# An antibody Fv against an Acinetobacter RraB domain protein

The starting design was an antibody Fv set against two helical stretches of an Acinetobacter protein containing a regulator of ribonuclease activity B (RraB) domain. All structures and binding outcomes described here came from computation, and none was measured.

Target sequence: MQNEIDEASTLNTLNRMSNAGLDLTQPRLFDFQLWLPNQGAAIQISQEVFNMGFKASIYQDDEDRSWTCECSKVIIPSFENVIEIERKLHFLAQSYDGYSDGFGTMG

Starting Fv: VH: QVQLQQSGSELVRPGASVKLSCKASGYTFTSYPMHWVKQRPGQGLEWIGTIFTRIGRTYYDEKFKNKATLTVDTSSSTAFMQLSSLTSEDSAVYFCTRHSFGEDGDYFIFYWGQGTLVTVSA VL: QAVVTQESALTTSPGETVTLTCRSSTGAVAYDHFVNWVQEKPDHFFTGLIGDATNRVPGVPARFSGSLIGHKAALTITGAQTEDESVYFCALVSPFSVVFGGGTKLTVL

Modelled complex:
Amino acid sequence: MQNEIDEASTLNTLNRMSNAGLDLTQPRLFDFQLWLPNQGAAIQISQEVFNMGFKASIYQDDEDRSWTCECSKVIIPSFENVIEIERKLHFLAQSYDGYSDGFGTMG
Amino acid sequence: QVQLQQSGSELVRPGASVKLSCKASGYTFTSYPMHWVKQRPGQGLEWIGTIFTRIGRTYYDEKFKNKATLTVDTSSSTAFMQLSSLTSEDSAVYFCTRHSFGEDGDYFIFYWGQGTLVTVSA
Amino acid sequence: QAVVTQESALTTSPGETVTLTCRSSTGAVAYDHFVNWVQEKPDHFFTGLIGDATNRVPGVPARFSGSLIGHKAALTITGAQTEDESVYFCALVSPFSVVFGGGTKLTVL
Repeated sequence: MQNEIDEASTLNTLNRMSNAGLDLTQPRLFDFQLWLPNQGAAIQISQEVFNMGFKASIYQDDEDRSWTCECSKVIIPSFENVIEIERKLHFLAQSYDGYSDGFGTMG
Repeated sequence: QVQLQQSGSELVRPGASVKLSCKASGYTFTSYPMHWVKQRPGQGLEWIGTIFTRIGRTYYDEKFKNKATLTVDTSSSTAFMQLSSLTSEDSAVYFCTRHSFGEDGDYFIFYWGQGTLVTVSA
Repeated sequence: QAVVTQESALTTSPGETVTLTCRSSTGAVAYDHFVNWVQEKPDHFFTGLIGDATNRVPGVPARFSGSLIGHKAALTITGAQTEDESVYFCALVSPFSVVFGGGTKLTVL
């Protein structure tokens, strides 16, 4: 019912990135993943995240026919900034019966 | 074939409200947002607002936030626009047009309804 | 709020090449938007011609082409025909808003 962002998990992920040598005080391209139950949801949410400044792509999971919207933006990835983004994306995804499904960076 | 069939013309009095419809066929209605556009003679086109048809979220141009209300009925694949507190300035042709976003990376407004004429007459 | 400016009217002749332009008061037309060109034929018949500045809508004649020139968008009709006499609108499109230009009336004599 209430799917809140797990702040401890986010902090742990950012700490692991920092411990692996990423400088999280600098702008970096971050990818945020949203899980969606169907294509229609994925198409429309990908257009809404454009208004939030994201580049979006969508694809279907081969195994369970669910969809993913991958939202990419250059950010300074402080804990506060990442949590704010995760909460906004999660709230949006819940409107489409989906949820925020993690984040990462490729460098 | 994608079609947007709009409701018939309206003759209404100042101060009244009117509800226009746009019935979609030939595609999955809840996959694409719908724009509404106003055309007054000699004044070009004005974007009124956009409705995200799957969840009903709306965005309006500032000029129309207190004039237009966009809704959908997903079971009938129909978008609606209600115009309130009508004045002579609201006399215009109103269009629905389907917004597209897809693998082509394009944002197209190439599917248009035929328009609904609203005439506000004292 | 952006103001999108187009020529109000242009005149050409059958067989000639004519170019319509579109610019934004806030900068380059394609920076934050997808440029569309839309044709209005008599009796309020609207059809899309060009999306994302250069992409011709399927079924649109090849004589219509779109381009970006500096900060402007352009619609070029190579070898204009009498049926091309229409009003042409430039639109700056995003997922949640559209800003239209004033339209260019093209006369083909």

Numbering runs sequentially along each chain, without an antibody numbering scheme. Binder residues are marked HC (heavy chain) or LC (light chain), and unmarked residues belong to the target.

CDR-H2 supplied much of the interface. HC Phe52 lay against Gln44 and Glu48, while HC Arg54 and HC Ile55 both touched Tyr96. HC Arg57 and HC Tyr59 made polar bonds to Glu48, and HC Thr30, HC Thr53 and HC Arg54 hydrogen-bonded to Gln44. HC Pro33, HC Phe101 and LC Pro95 surrounded Gln47, with LC Phe34 against Phe50 and LC Phe96 against Asn51.

Each mutant was compared with the baseline, the best design up to that point, beginning with this one.

## HC Y59H

The CDR-H2 substitution HC Y59H reduced predicted binding. The tyrosine had hydrogen-bonded to Glu48, and a shorter histidine may have been unable to span that distance. The mutant could not be placed reliably on the target, so its own contacts were unknown.

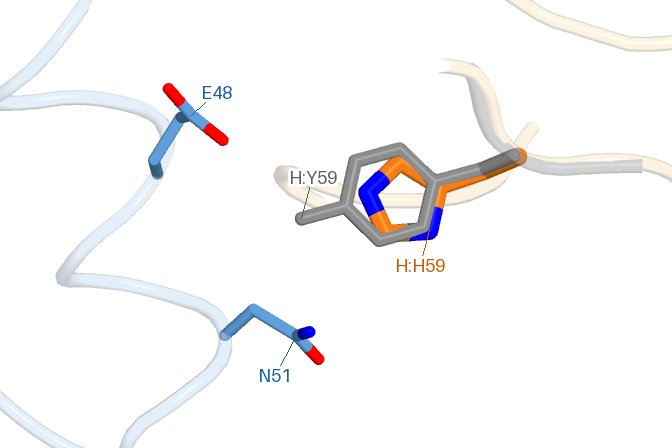
HC Y59H overlaid on the baseline pose near Glu48 and Asn51, with the old side chain gray, the new one orange and target residues blue. Dashes in these pictures mark polar contacts in a single prediction; some don't hold up in repeat predictions, and the text doesn't count them.

## HC R54W

HC R54W, in the same loop, was predicted to be deleterious. Arginine had rested against Ala41 and Tyr96 and made a backbone hydrogen bond to Gln44. No dependable pose emerged with tryptophan, whose rigid indole may have fitted poorly where a flexible chain had lain.

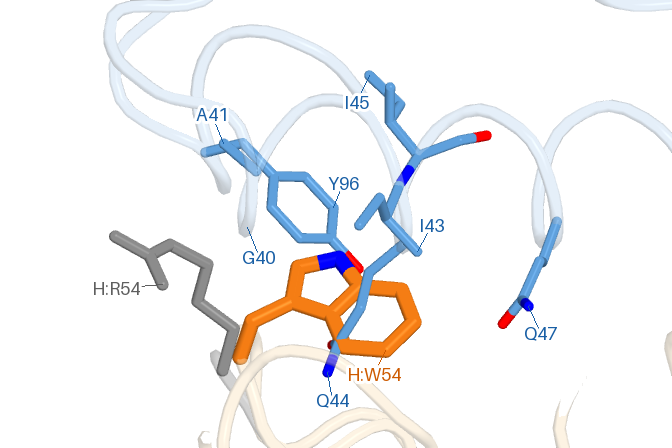
HC R54W superimposed on the baseline pose, with nearby residues including Ala41, Gln44 and Tyr96.

## LC P95W

With LC P95W in CDR-L3, the Fv was less likely to bind, by the model. Proline had contacted Gln47, but the mutant's placement was uncertain. Tryptophan both added bulk and removed proline's restraint on the backbone, and either could have disturbed the loop.

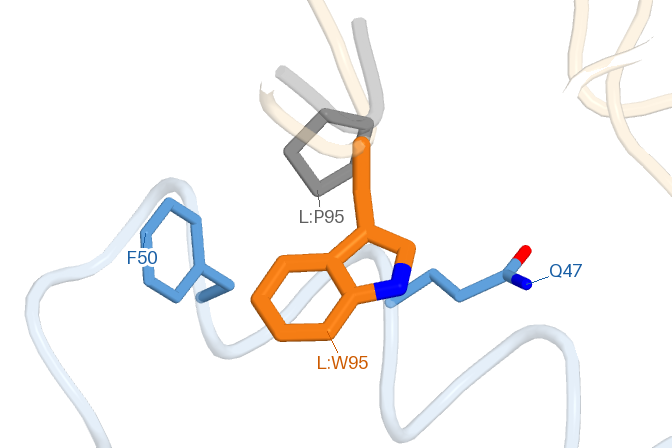
LC P95W with Gln47 and Phe50.

## HC F52Y and HC I55Y

Together, the CDR-H2 substitutions HC F52Y and HC I55Y were expected to hurt. The phenylalanine had lain along Gln44 and Glu48, and the isoleucine against Ser95 and Tyr96. An added hydroxyl at the first site or a large ring at the second might have crowded the helices. The model settled on no trustworthy arrangement, and the two effects could not be separated.

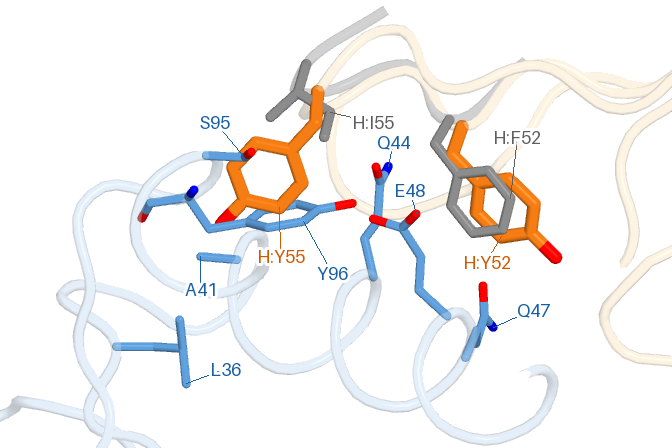
HC F52Y and HC I55Y laid onto the baseline pose, among residues including Gln44, Glu48, Ser95 and Tyr96.

## HC R57K

Predicted binding fell with HC R57K in CDR-H2. Arginine had lain against Glu48, formed a salt bridge with it and hydrogen-bonded to Ser95, linking both helical stretches. Lysine kept the charge but gave no convincing pose. Its single amino group was probably a poor substitute for a broad guanidinium able to serve two partners.

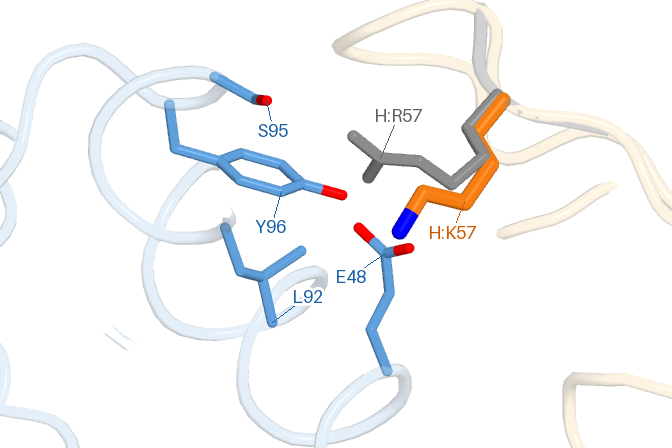
HC R57K overlaid on the baseline pose beside Glu48, Leu92, Ser95 and Tyr96.

## HC P33R and HC T53L

Combining HC P33R in CDR-H1 with HC T53L in CDR-H2 was predicted to be deleterious. The proline had sat against Gln47, and the threonine had bonded to Gln44 through both backbone and side chain. Leucine lacked the hydroxyl, and arginine needed far more room than proline. Either might explain why the mutant's position was unresolved. The starting design remained the baseline.

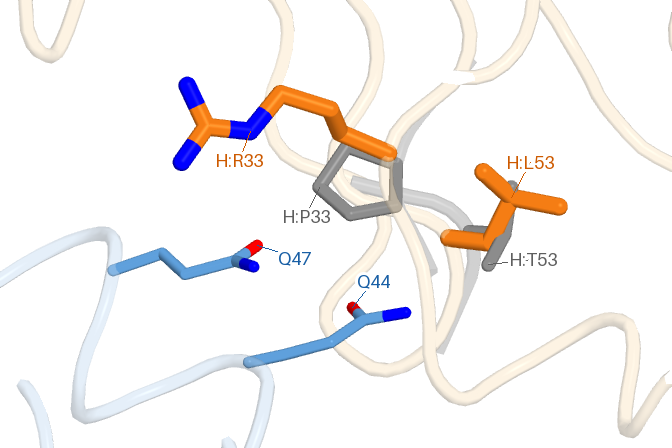
HC P33R and HC T53L superimposed on the baseline pose near Gln44 and Gln47.

## HC I55V

HC I55V in CDR-H2 improved predicted binding and was carried forward. Isoleucine had touched Ser95 and Tyr96, whereas valine, one carbon smaller, kept only the Tyr96 contact in this mutant. A compact hydrophobic group may have let the loop settle more comfortably, although the contacts alone did not account for the gain.

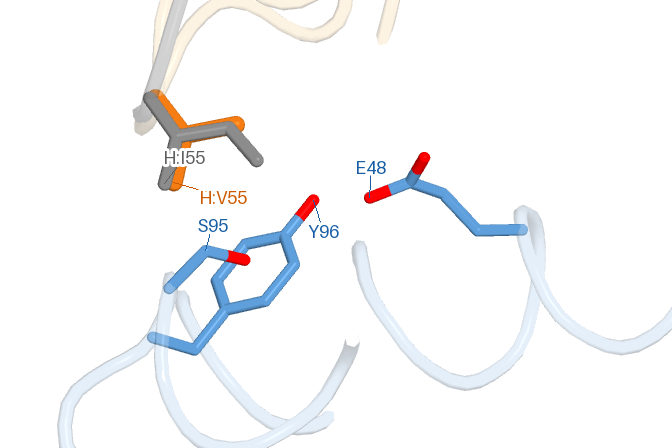
HC I55V with Glu48, Ser95 and Tyr96.

## HC R54K and LC V93I

HC R54K in CDR-H2, paired with LC V93I in CDR-L3, was expected to help, and both entered the baseline. Arginine had by then contacted Gly40, Ala41 and Tyr96 and hydrogen-bonded to Asn38 and Gln44. Lysine retained just the Tyr96 contact, while the new isoleucine met Phe50 more lightly than valine had.

These sparser contacts did not explain the improvement, and neither substitution could be credited alone. Unlike tryptophan, lysine did preserve a flexible, positively charged chain beside Tyr96.

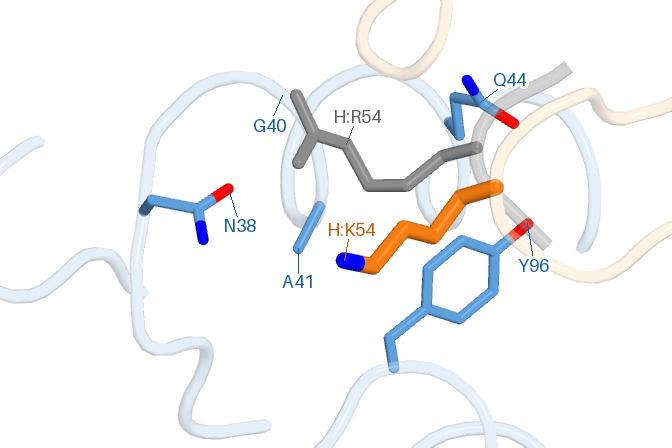
HC R54K with Asn38, Gly40, Ala41, Gln44 and Tyr96.

## HC S31D and HC H99L

The mutant carrying HC S31D in CDR-H1 and HC H99L in CDR-H3 was less likely to bind, by the model. Serine had grazed Gly40, Ile43 and Gln44, whereas aspartate rested on Gly40. Histidine had lightly touched Ile43 and Gln47, and leucine brushed only Gln47. These small shifts offered no clear cause, and the pair was discarded.

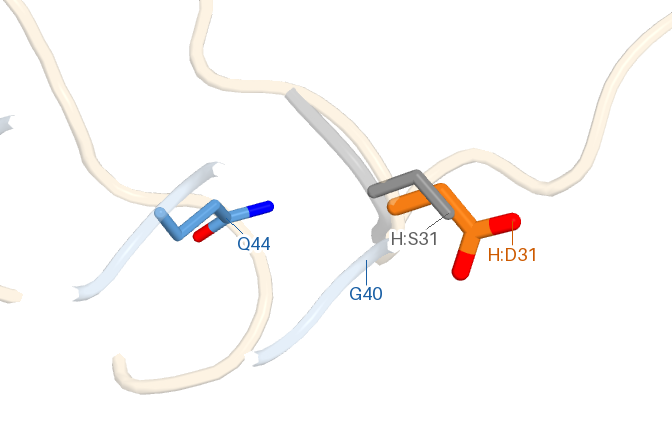
HC S31D with Gly40 and Gln44.

## HC E103R

HC E103R in CDR-H3 sharply reduced predicted binding. Neither glutamate nor arginine held a persistent contact with the target, and HC Tyr107 even gained one with Ile43. Direct contacts therefore did not explain the loss. The charge reversal may have acted indirectly, perhaps through the loop's conformation.

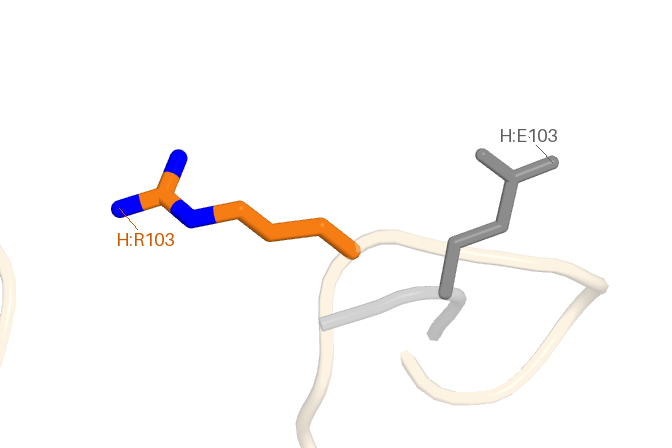
HC E103R, with no target residue close enough to be drawn.

## HC S31T

HC S31T in CDR-H1 was predicted to be roughly neutral and was not retained. Threonine skimmed Gly40, Ile43 and Gln44 just as serine had, suggesting room for an extra methyl group. New contacts of HC Lys54 with Ala41 and HC Phe101 with Ser46 brought no clear benefit.

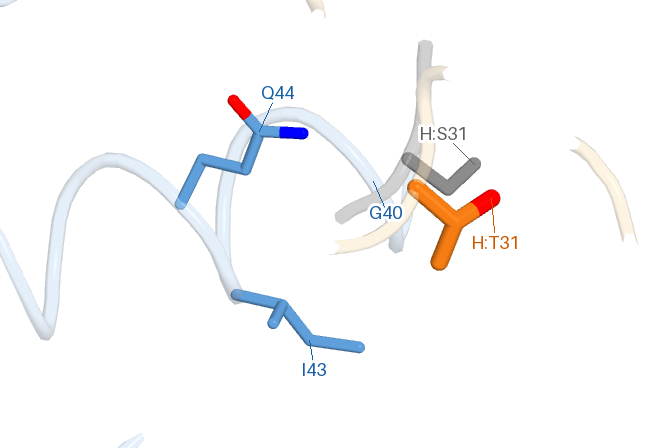
HC S31T with Gly40, Ile43 and Gln44.

## LC F96G

Predicted binding improved greatly with LC F96G in CDR-L3, and this mutant became the baseline. The phenylalanine ring had lain against Asn51, whereas glycine made a backbone hydrogen bond to it. Removing the ring and freeing the backbone plausibly let the loop approach more closely, giving the polar amide a better-matched partner.

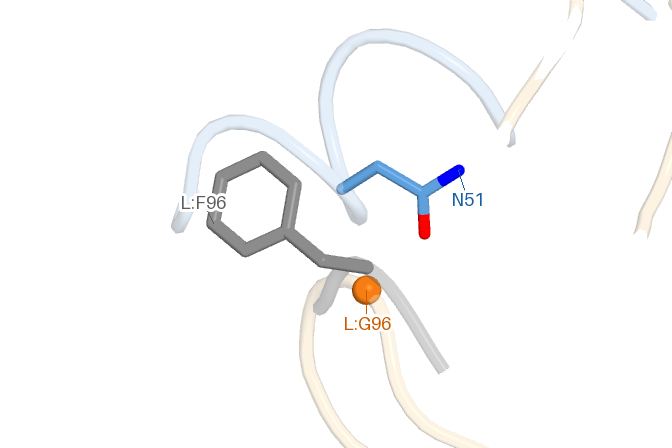
LC F96G with Asn51.

## HC E103R and LC S94G

HC E103R in CDR-H3 with LC S94G in CDR-L3 was predicted to be strongly deleterious. Arginine grazed Ile58 as glutamate had in this baseline, and glycine kept serine's faint contacts with Phe50 and Asn51. LC Ile93, which had come to rest against Phe50, lost that contact. The earlier result made HC E103R the likelier cause, leaving the glycine's effect unknown.

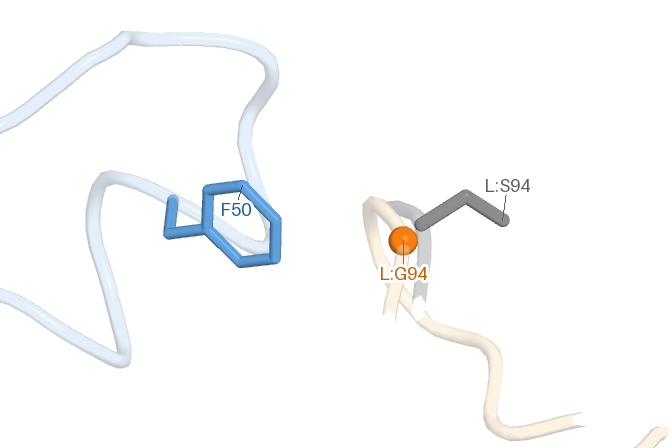
LC S94G with Phe50.

## HC S31D

On its own, HC S31D left predicted binding essentially unchanged and was not adopted. Aspartate again traded serine's light touches for firmer contact with Gly40. Hydrogen bonds appeared between HC His35 and Gln47 and between the HC Lys54 backbone and Gln44, while HC Pro33 lost its contact with Gln47. This tolerance pointed to HC H99L as the liability in the earlier pair, although the baseline had since changed.

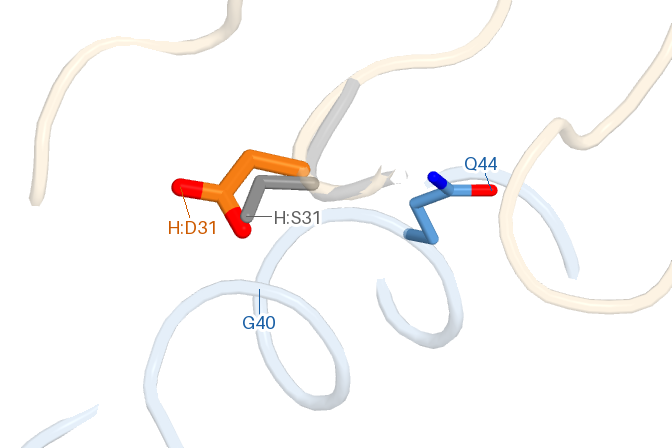
HC S31D with Gly40 and Gln44.

## HC F52M and HC E103R

HC F52M in CDR-H2 together with HC E103R in CDR-H3 was expected to hurt considerably, and the baseline stood. Methionine kept phenylalanine's contacts with Gln47 and Glu48 but lost Gln44, to which HC Lys54 gained a backbone hydrogen bond. Arginine lost glutamate's slight contact with Ile58. Since every mutant containing HC E103R had fared much worse, the methionine could not be judged separately.

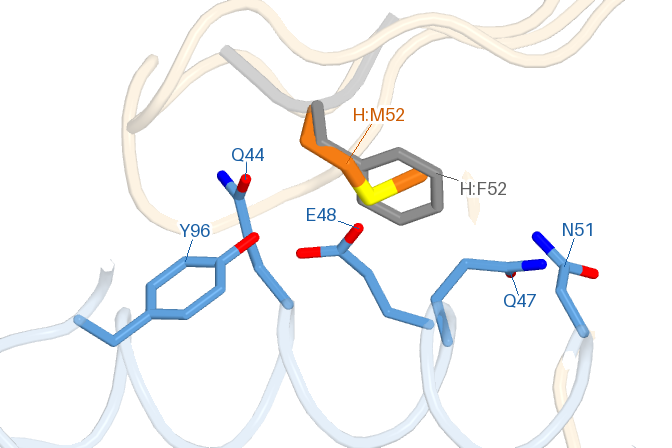
HC F52M with Gln44, Gln47, Glu48, Asn51 and Tyr96.

## The resulting design

The best design combined HC R54K, HC I55V, LC V93I and LC F96G. Its predicted binding was much improved over the start, and its interface was modelled with confidence.

Final Fv: VH: QVQLQQSGSELVRPGASVKLSCKASGYTFTSYPMHWVKQRPGQGLEWIGTIFTKVGRTYYDEKFKNKATLTVDTSSSTAFMQLSSLTSEDSAVYFCTRHSFGEDGDYFIFYWGQGTLVTVSA VL: QAVVTQESALTTSPGETVTLTCRSSTGAVAYDHFVNWVQEKPDHFFTGLIGDATNRVPGVPARFSGSLIGHKAALTITGAQTEDESVYFCALISPGSVVFGGGTKLTVL

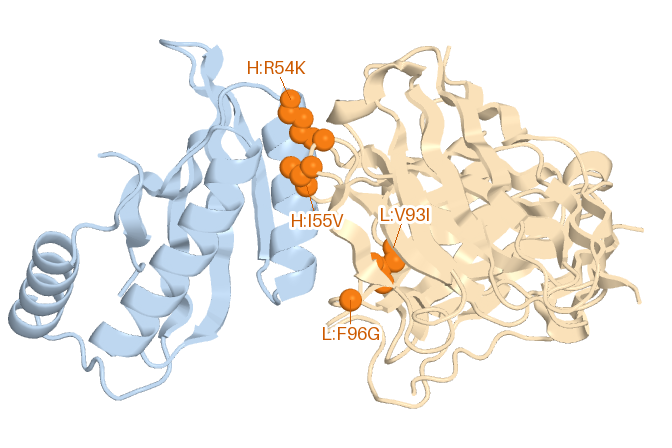
The final complex, with the target pale blue, the binder pale orange and side chains that differ from the start shown as orange spheres.

## What the target wanted from a binder

The predictions favored polar partners along the Gln44–Asn51 helix. Gln44 bonded to the HC Thr30 backbone and to HC Thr53, while HC Arg57 bridged Glu48 and Ser95 in a role that lysine did not fill. At Asn51, the backbone of LC Gly96 was strongly preferred to a phenylalanine ring, and HC Tyr59 ended up alongside.

Close packing surrounded these bonds. HC Pro33 and HC Phe52 covered Gln44 and Gln47, HC Tyr32 and HC Phe101 met Ile43, and the latter also reached Ile58. LC Phe34, LC Ile93 and LC Pro95 gathered around Phe50. Beside Tyr96, the favored design had a flexible HC Lys54 and a small hydrophobic HC Val55, which also touched Ser95 in the final model. HC position 31 accepted serine, threonine or aspartate about equally.

The predictions argued against tryptophan at HC 54 or LC 95, histidine at HC 59 and, more tentatively, leucine at HC 99. They also disfavored the pairs HC F52Y with HC I55Y and HC P33R with HC T53L. Their most consistent warning was against replacing HC Glu103 with arginine, even though that position hardly reached the target.